Fitting an antibody to a bacterial MIP18 family-like protein

A phenylalanine on a helix, with lysines and glutamates close by, was the landmark of this site on a bacterial MIP18 family-like domain-containing protein. The binder was an antibody Fv. All structures and binding effects here were predicted by a model, not measured in experiments.

Target: MDLKDKVIERLKTVIDAETGMDVISMRLIKDLMITNESKVSFKFRPSSSVCPLVFPLAFKIQKAVKEIEEVKELKMVVTDHQMSEELNNLLRAD

Starting antibody: VH: QVQLQQSGPELVKPGASVKMSCKASGYRMHKYSMGWVKQRTGQGLEWIGEISPADGKAYYNEKFKDKATLTADKSSNTAYMQLSSLTSEDSAVYFCARTFKGLGFHLDYWGQGTTVTVSS VL: DIELTQSPASLSASVGETVTITCRASGNVGISVAWYQQKQGKSPQLLVYKAMVLEDGVPSRFSGSGSGTQYSLKINSLQPEDFGSYYCQHRSKNAELTFGGGTKLEIK

Predicted structure:
């Protein structure tokens, strides 16, 4: 199983508490790309542009991907949310 | 199915040393550190320190730097803590607990604890 | 180093009530706060990390909030299994990990 498949399978375990659905099935992960077999990047586009529950979901997504053994670097960008700048600053600080 | 299995209870004499183990299963250790936490009967939680099995580096609470020695064996997925120069103040339950090195702000899985009793 | 002061030290409440436990940090700790539950005779269990992220498997009646120096753990509709001790915890990157003094929750 290559790294892209491992990331997708791991993200299927991340459940949105509001919907009970995983973030892959909800199509919240955009532009997933793997470089150098170790660097992961994608956009997280929340289903709501205003709901503050984007924060815990984004942290769960980040943790899930960073826990994959082969992942050396993660670039995750939250888009299309009123608080995306603040959340992106918090995600980068980790 | 992350599991942290700790070694059994220890009854020891003052002035002696004791070494306890924490065997990890259900995950790959290189991205994680193993923390150690002390709890005396009826008391709160005290962080002793942590060991990174990937590089063997340990970080200690200043209070415990002359009491505890943390080591790890990556091949057996086991972390160890040795307590030296035991006194009655060292009688406690000792927990191991896992933290993610890249997001190491919390302890997500805990062992069942090892009871150490120091008696004359 | 950062000190964490929990209040109250002990609390009695009835099933169905809502309770709030607080944790005050001696300096700004951002969202780097976790909460643990410890039932009598058991290991602690993680409830909340990053001040507000509920750990998987934790009932939704638990919630965490706060930033800066003031943090709260709220338990809605208290259940008999919620009896035990609760600890807040802080750690910044590459620093010592600190626990609050604990709050003992007793069910009336």
């Amino acid at each position: 199983m290559d790294l892209k498949d491992k990331v997708i399978e791991r993200l299927k375990t991340v459940i949105d508490a509001e919907t009970g659905m995983d973030v892959i099935s909800m199509r919240l992960i955009k532009d997933l790309m793997i470089t150098n077999e170790s660097k992961v990047s994608f956009k997280f586009r929340p289903s709501s542009s205003v709901c503050p529950l984007v924060f815990p979901l984004a942290f769960k997504i980040q943790k899930a991907v960073k826990e994959i053994e082969e992942v050396k670097e993660l670039k995750m960008v939250v888009t299309d949310h009123q608080m995306s700048e603040e959340l992106n600053n918090l995600l980068r600080a980790d | 199915q992350v599991q942290l299995q700790q070694s059994g209870p220890e009854l020891v004499k003052p002035g002696a040393s004791v070494k306890m183990s924490c065997k990890a299963s259900g995950y790959r250790m290189h991205k994680y550190s193993m923390g150690w936490v002390k709890q005396r009967t009826g008391q709160g939680l005290e962080w002793i320190g942590e060991i990174s099995p990937a590089d063997g580096k340990a970080y200690y609470n200043e209070k415990f730097k002359d009491k505890a020695t943390l080591t790890a064996d990556k091949s057996s997925n086991t972390a160890y803590m040795q307590l030296s120069s035991l006194t009655s103040e060292d009688s406690a339950v000792y927990f191991c607990a896992r933290t993610f090195k890249g997001l190491g702000f919390h302890l997500d899985y805990w062992g069942q604890g090892t009871t150490v009793t120091v008696s004359s | 180093d950062i000190e964490l002061t929990q209040s109250p030290a002990s609390l009695s409440a009835s099933v169905g009530e809502t309770v709030t436990i607080t944790c005050r940090a001696s300096g700004n700790v951002g969202i780097s706060v976790a909460w643990y539950q410890q039932k009598q005779g058991k290991s602690p269990q993680l409830l909340v990390y990053k001040a507000m992220v509920l750990e998987d498997g934790v009932p939704s009646r638990f919630s965490g909030s706060g930033s800066g120096t003031q943090y709260s753990l709220k338990i809605n509709s208290l259940q008999p299994e919620d009896f035990g001790s609760y600890y807040c915890q802080h750690r910044s990157k590459n620093a010592e990990l600190t626990f609050g003094g604990g709050t003992k929750l007793e069910i009336k």

Residues are numbered sequentially along each chain, without an antibody scheme. Initially, the light chain covered that phenylalanine, target Phe59, while heavy-chain loops met the stretch from target Lys63 to Val71. Each step was made on, and compared with, the best version so far, called the working design.

Step 1. Heavy-chain K31F, in CDR-H1, was predicted to diminish binding sharply and was discarded. The lysine had hydrogen-bonded to the backbone of target Lys66, Ile68 and Val71, where a helix gives way to a loop. The variant could not be placed reliably on the target, so a poor fit for the bulky ring is only an inference.

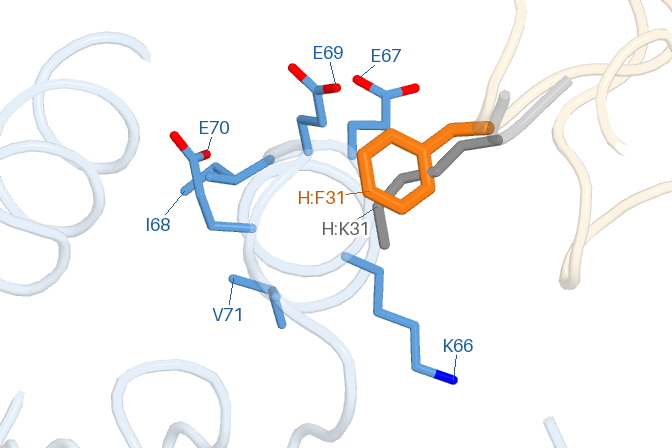
Heavy-chain K31F laid onto the earlier pose beside target Lys66 through Val71, with the old side chain gray, the new one orange and target residues blue. The close-ups each come from a single predicted structure, whose polar contacts are dashed; the text counts only contacts that most of the models share.

Step 2. Heavy-chain L103Q, in CDR-H3, left predicted binding essentially unchanged and was not adopted. Leucine had rested against target Lys63, Lys66 and Asp94, whereas glutamine kept only Asp94. The packing against the lysines apparently added little.

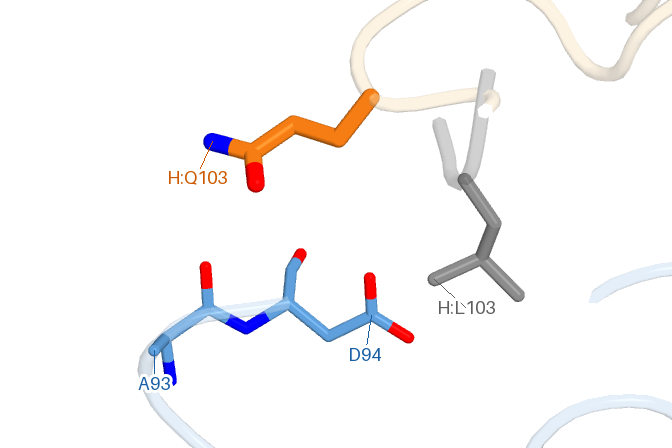
Heavy-chain L103Q near target Ala93 and Asp94, with the old binder laid onto the new pose.

Step 3. With heavy-chain Y32S, in CDR-H1, the modelled interface deteriorated, so tyrosine stayed. It had only grazed target Glu67, and serine made no stable contact. So small a loss hardly explains the result; perhaps the ring supported its own loop.

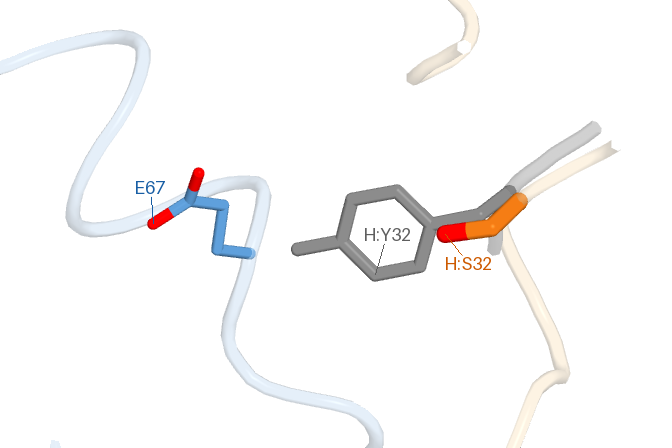
Heavy-chain Y32S beside target Glu67.

Step 4. The CDR-H3 replacement heavy-chain F105N was predicted to boost binding and entered the working design. Phenylalanine had merely brushed target Asp94, and asparagine had no lasting partner on the target. No new contact explained the gain, though shedding an underused hydrophobic ring may have suited the loop as it then stood.

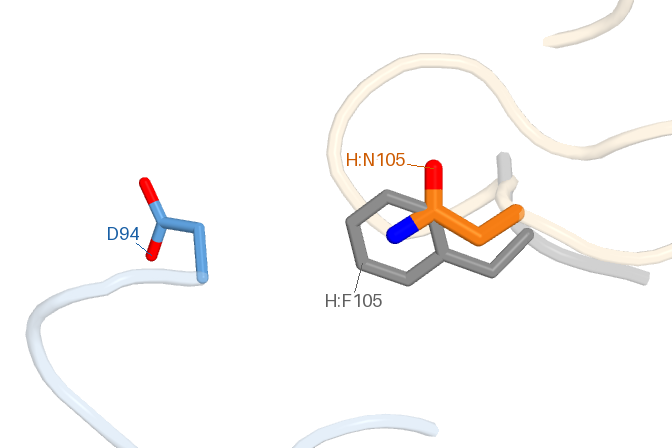
Heavy-chain F105N beside target Asp94.

Step 5. Heavy-chain G104R, next door, improved the modelled interface and was kept. Neither glycine nor arginine held a consistent target contact, and heavy-chain Leu103 lost its packing on target Lys66. The benefit may have been indirect, since replacing glycine narrows the shapes a loop can take.

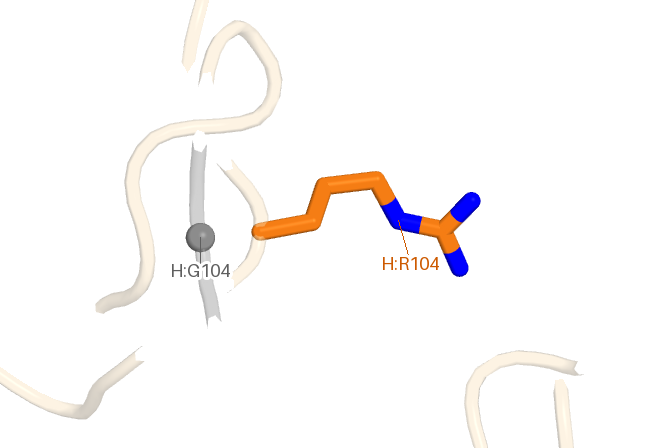
Heavy-chain G104R, with no target residue near enough to be drawn.

Step 6. Heavy-chain L103G/N105F and light-chain I31L, made together, were predicted to boost binding, and all were carried forward. In the heavy chain, Gly103 gave up leucine's packing on target Lys63 and Asp94, while the restored Phe105 now lay against target Gln62, Lys66 and Asp94. Heavy-chain Arg104 gained a backbone hydrogen bond to target Asp94, and heavy-chain His106 packed against target Lys63. In CDR-L1, light-chain Leu31 kept isoleucine's contacts with target Phe59 and Leu90 and also reached Phe55, extending the hydrophobic fit. Glycine may have let CDR-H3 settle so that the once idle ring became useful, but no single replacement can take the credit.

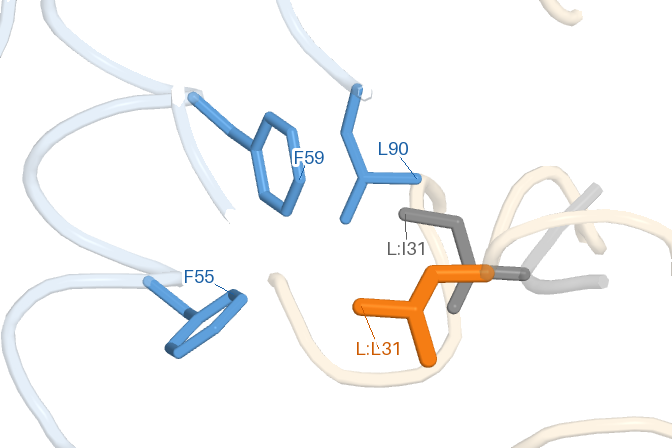
Light-chain I31L among target Phe55, Phe59 and Leu90.

Step 7. After heavy-chain G103D, the modelled interface deteriorated severely, and glycine was retained. Glycine had skimmed target Ala93 and Asp94; aspartate skimmed Lys66 and Asp94. Meanwhile, heavy-chain Arg104 lost its backbone bond, and heavy-chain Phe105 left target Gln62 and Lys66. A negative charge near target Asp94, or reduced backbone freedom, plausibly displaced the loop.

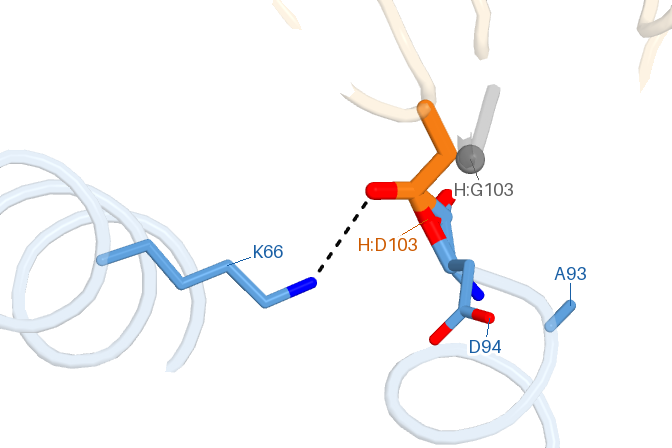
Heavy-chain G103D near target Lys66, Ala93 and Asp94.

Step 8. Light-chain Y49D, a framework replacement, was predicted to diminish binding greatly and was dropped. Tyrosine had lain against target Lys63, but aspartate found no stable contact despite its complementary charge. Heavy-chain Arg104 and Phe105 suffered the same losses as in step 7, and new contacts, including a hydrogen bond from heavy-chain Tyr32 to target Glu67, did not compensate. The lysine's hydrocarbon stem probably suited a ring better.

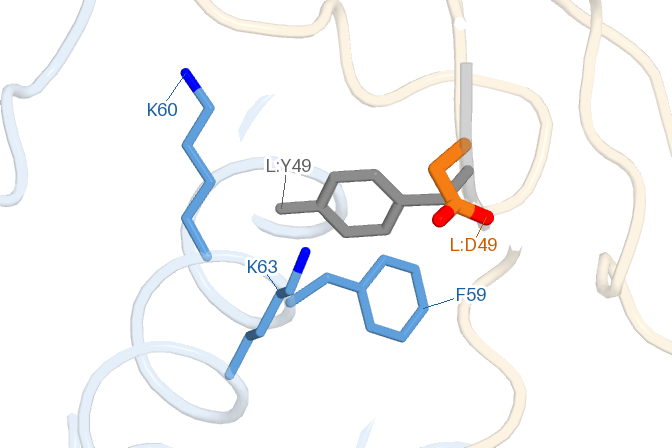
Light-chain Y49D near target Phe59, Lys60 and Lys63.

Step 9. Light-chain V53T, in CDR-L2, made the modelled interface deteriorate, so valine remained. Threonine kept valine's contacts with target Pro56 and Lys60 but lost Phe59, as did light-chain Leu31 and Met52. Because the side chains are similar in size, the likely cost was a hydroxyl replacing a methyl group in a hydrophobic cluster.

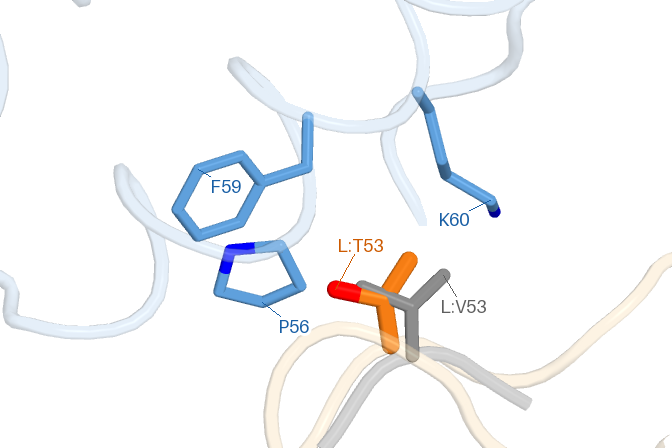
Light-chain V53T beside target Pro56, Phe59 and Lys60.

Step 10. Combining heavy-chain F100Y with light-chain G30D/Y49G was predicted to diminish binding steeply, and none was kept. In CDR-H3, heavy-chain Tyr100 preserved the packing on target Lys66 and Glu67 and added a hydrogen bond to the Lys66 backbone. In CDR-L1, light-chain Asp30 pressed on target Leu90, which glycine had only grazed. However, light-chain Gly49 and heavy-chain His106 no longer packed against target Lys63. Even a new salt bridge from heavy-chain Arg104 to target Asp94 did not rescue the design. Step 8 makes the missing light-chain tyrosine a suspect, though the replacements were not separated.

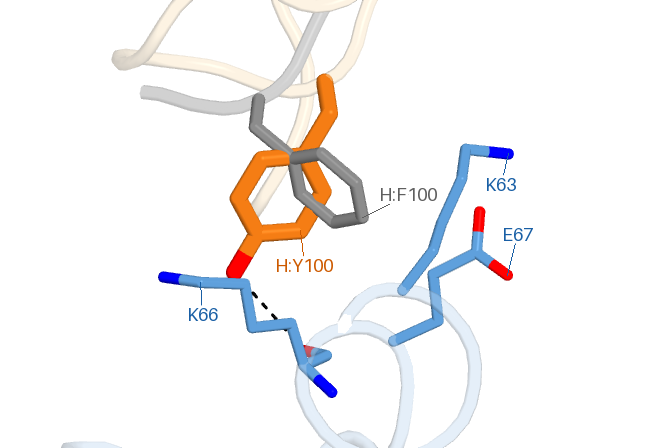
Heavy-chain F100Y beside target Lys63, Lys66 and Glu67.

Step 11. With heavy-chain R28Y, in CDR-H1, the modelled interface deteriorated, and arginine stayed. Tyrosine still leaned on target Glu69 but could not reproduce arginine's salt bridge to it, suggesting that the charge mattered. Heavy-chain Phe105 also slipped off target Gln62.

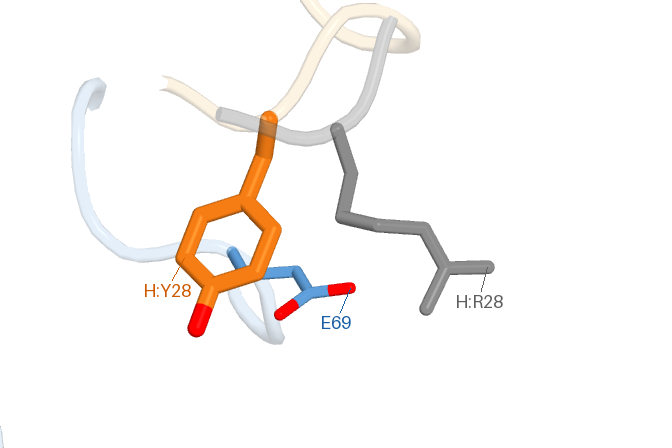
Heavy-chain R28Y beside target Glu69.

Step 12. Heavy-chain K31A was predicted to diminish binding markedly and was set aside. Alanine lost lysine's hydrogen bonds to the target backbone and its packing on target Glu69, making only faint contact with Lys66 and Glu67. Farther away, heavy-chain Phe105 lost target Gln62 and light-chain Leu31 lost target Phe59, hinting at a wider shift in the pose.

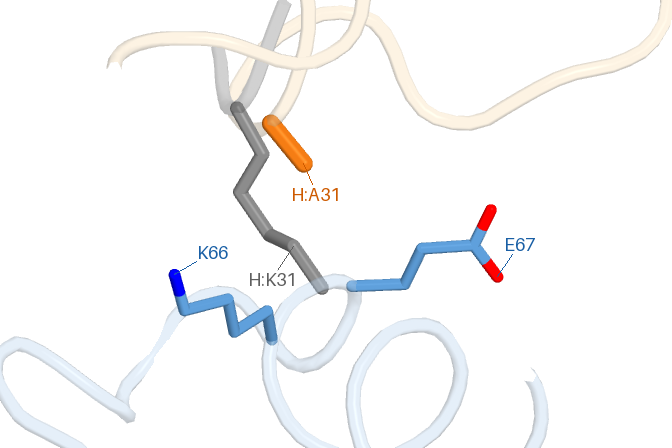
Heavy-chain K31A near target Lys66 and Glu67, with the old binder laid onto the new pose.

Step 13. Following light-chain M52Q, in CDR-L2, the modelled interface deteriorated, so the working design kept methionine. It had covered target Pro56 and Phe59, while glutamine held only Pro56. A polar amide was probably a poorer neighbour for the aromatic ring. Heavy-chain Lys31 and Phe105 also lost some packing.

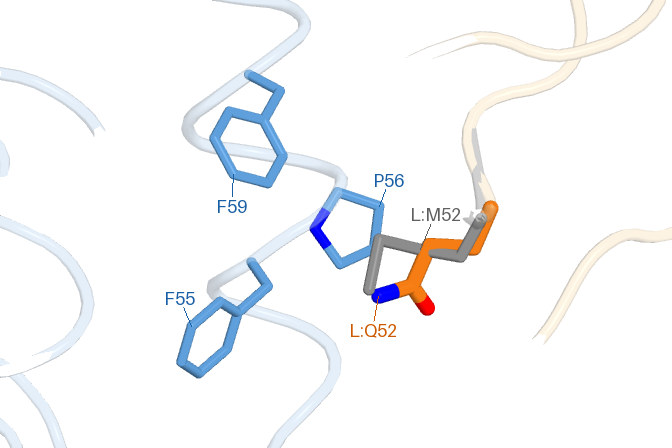
Light-chain M52Q near target Phe55, Pro56 and Phe59.

Step 14. Heavy-chain R104K was predicted to diminish binding drastically and was rejected. Arginine's backbone hydrogen bond to target Asp94 gave way to a glancing contact, and heavy-chain Phe105 left target Gln62. Positive charge alone was evidently insufficient. Arginine may have shaped the loop, but the contacts do not fully explain so large a drop.

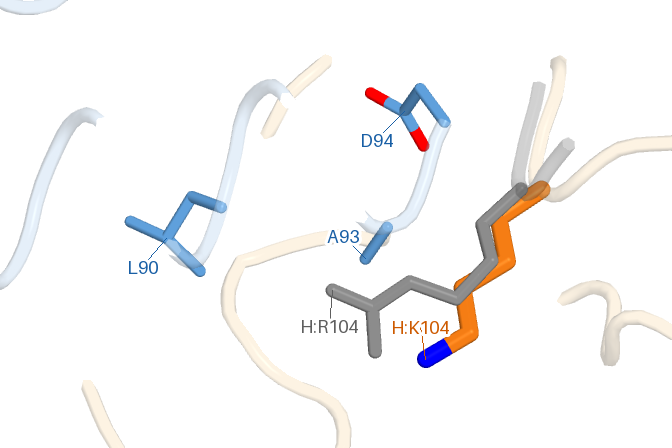
Heavy-chain R104K near target Leu90, Ala93 and Asp94.

Step 15. With heavy-chain K31T, predicted binding held about level, and lysine was retained. Threonine lost the bonds to the target backbone and only brushed target Glu69 and Val71, while heavy-chain Phe100 gained packing on target Lys63. Those bonds therefore seemed dispensable, and their loss alone cannot explain the alanine result. Why threonine was tolerated remained unclear.

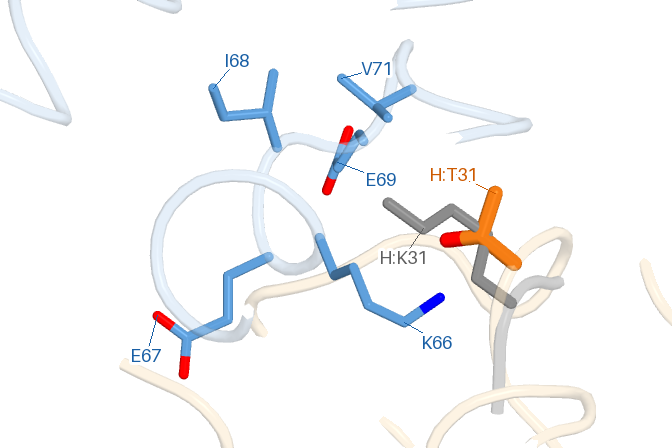
Heavy-chain K31T near target Lys66, Glu67, Ile68, Glu69 and Val71.

The best design overall came from step 6 and was predicted to bind far better than the starting antibody. It carried heavy-chain L103G/G104R and light-chain I31L, with heavy-chain position 105 back at phenylalanine, and its interface was modelled with confidence.

Final antibody: VH: QVQLQQSGPELVKPGASVKMSCKASGYRMHKYSMGWVKQRTGQGLEWIGEISPADGKAYYNEKFKDKATLTADKSSNTAYMQLSSLTSEDSAVYFCARTFKGGRFHLDYWGQGTTVTVSS VL: DIELTQSPASLSASVGETVTITCRASGNVGLSVAWYQQKQGKSPQLLVYKAMVLEDGVPSRFSGSGSGTQYSLKINSLQPEDFGSYYCQHRSKNAELTFGGGTKLEIK

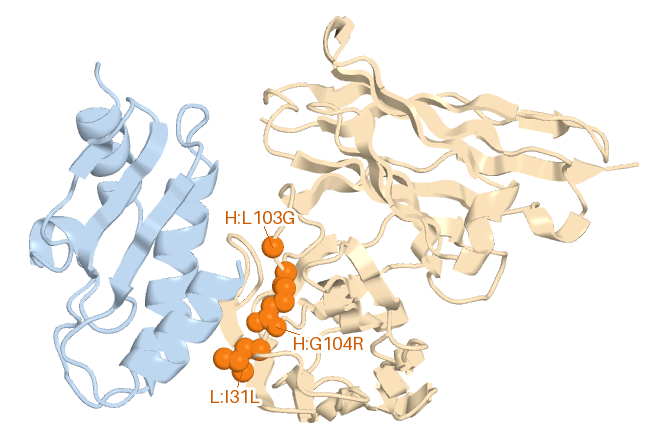
The final complex, with the target pale blue, the binder pale orange and side chains that differ from the start as orange spheres.

Around target Phe55, Pro56 and Phe59, the predictions favored a nonpolar cover of light-chain Leu31, Met52 and Val53, with polar replacements at the last two faring worse. They also favored aromatic light-chain Tyr49 against target Lys63 and positively charged heavy-chain Arg28 against target Glu69. At the end of the helix, heavy-chain position 31 accepted lysine or threonine, but neither phenylalanine nor alanine.

In CDR-H3, the predictions favored heavy-chain Gly103, Arg104 and Phe105 as a set, with a backbone bond to target Asp94 and a ring against target Gln62 and Lys66. They argued against aspartate at heavy-chain 103 or light-chain 49, and against treating lysine as a stand-in for heavy-chain Arg104.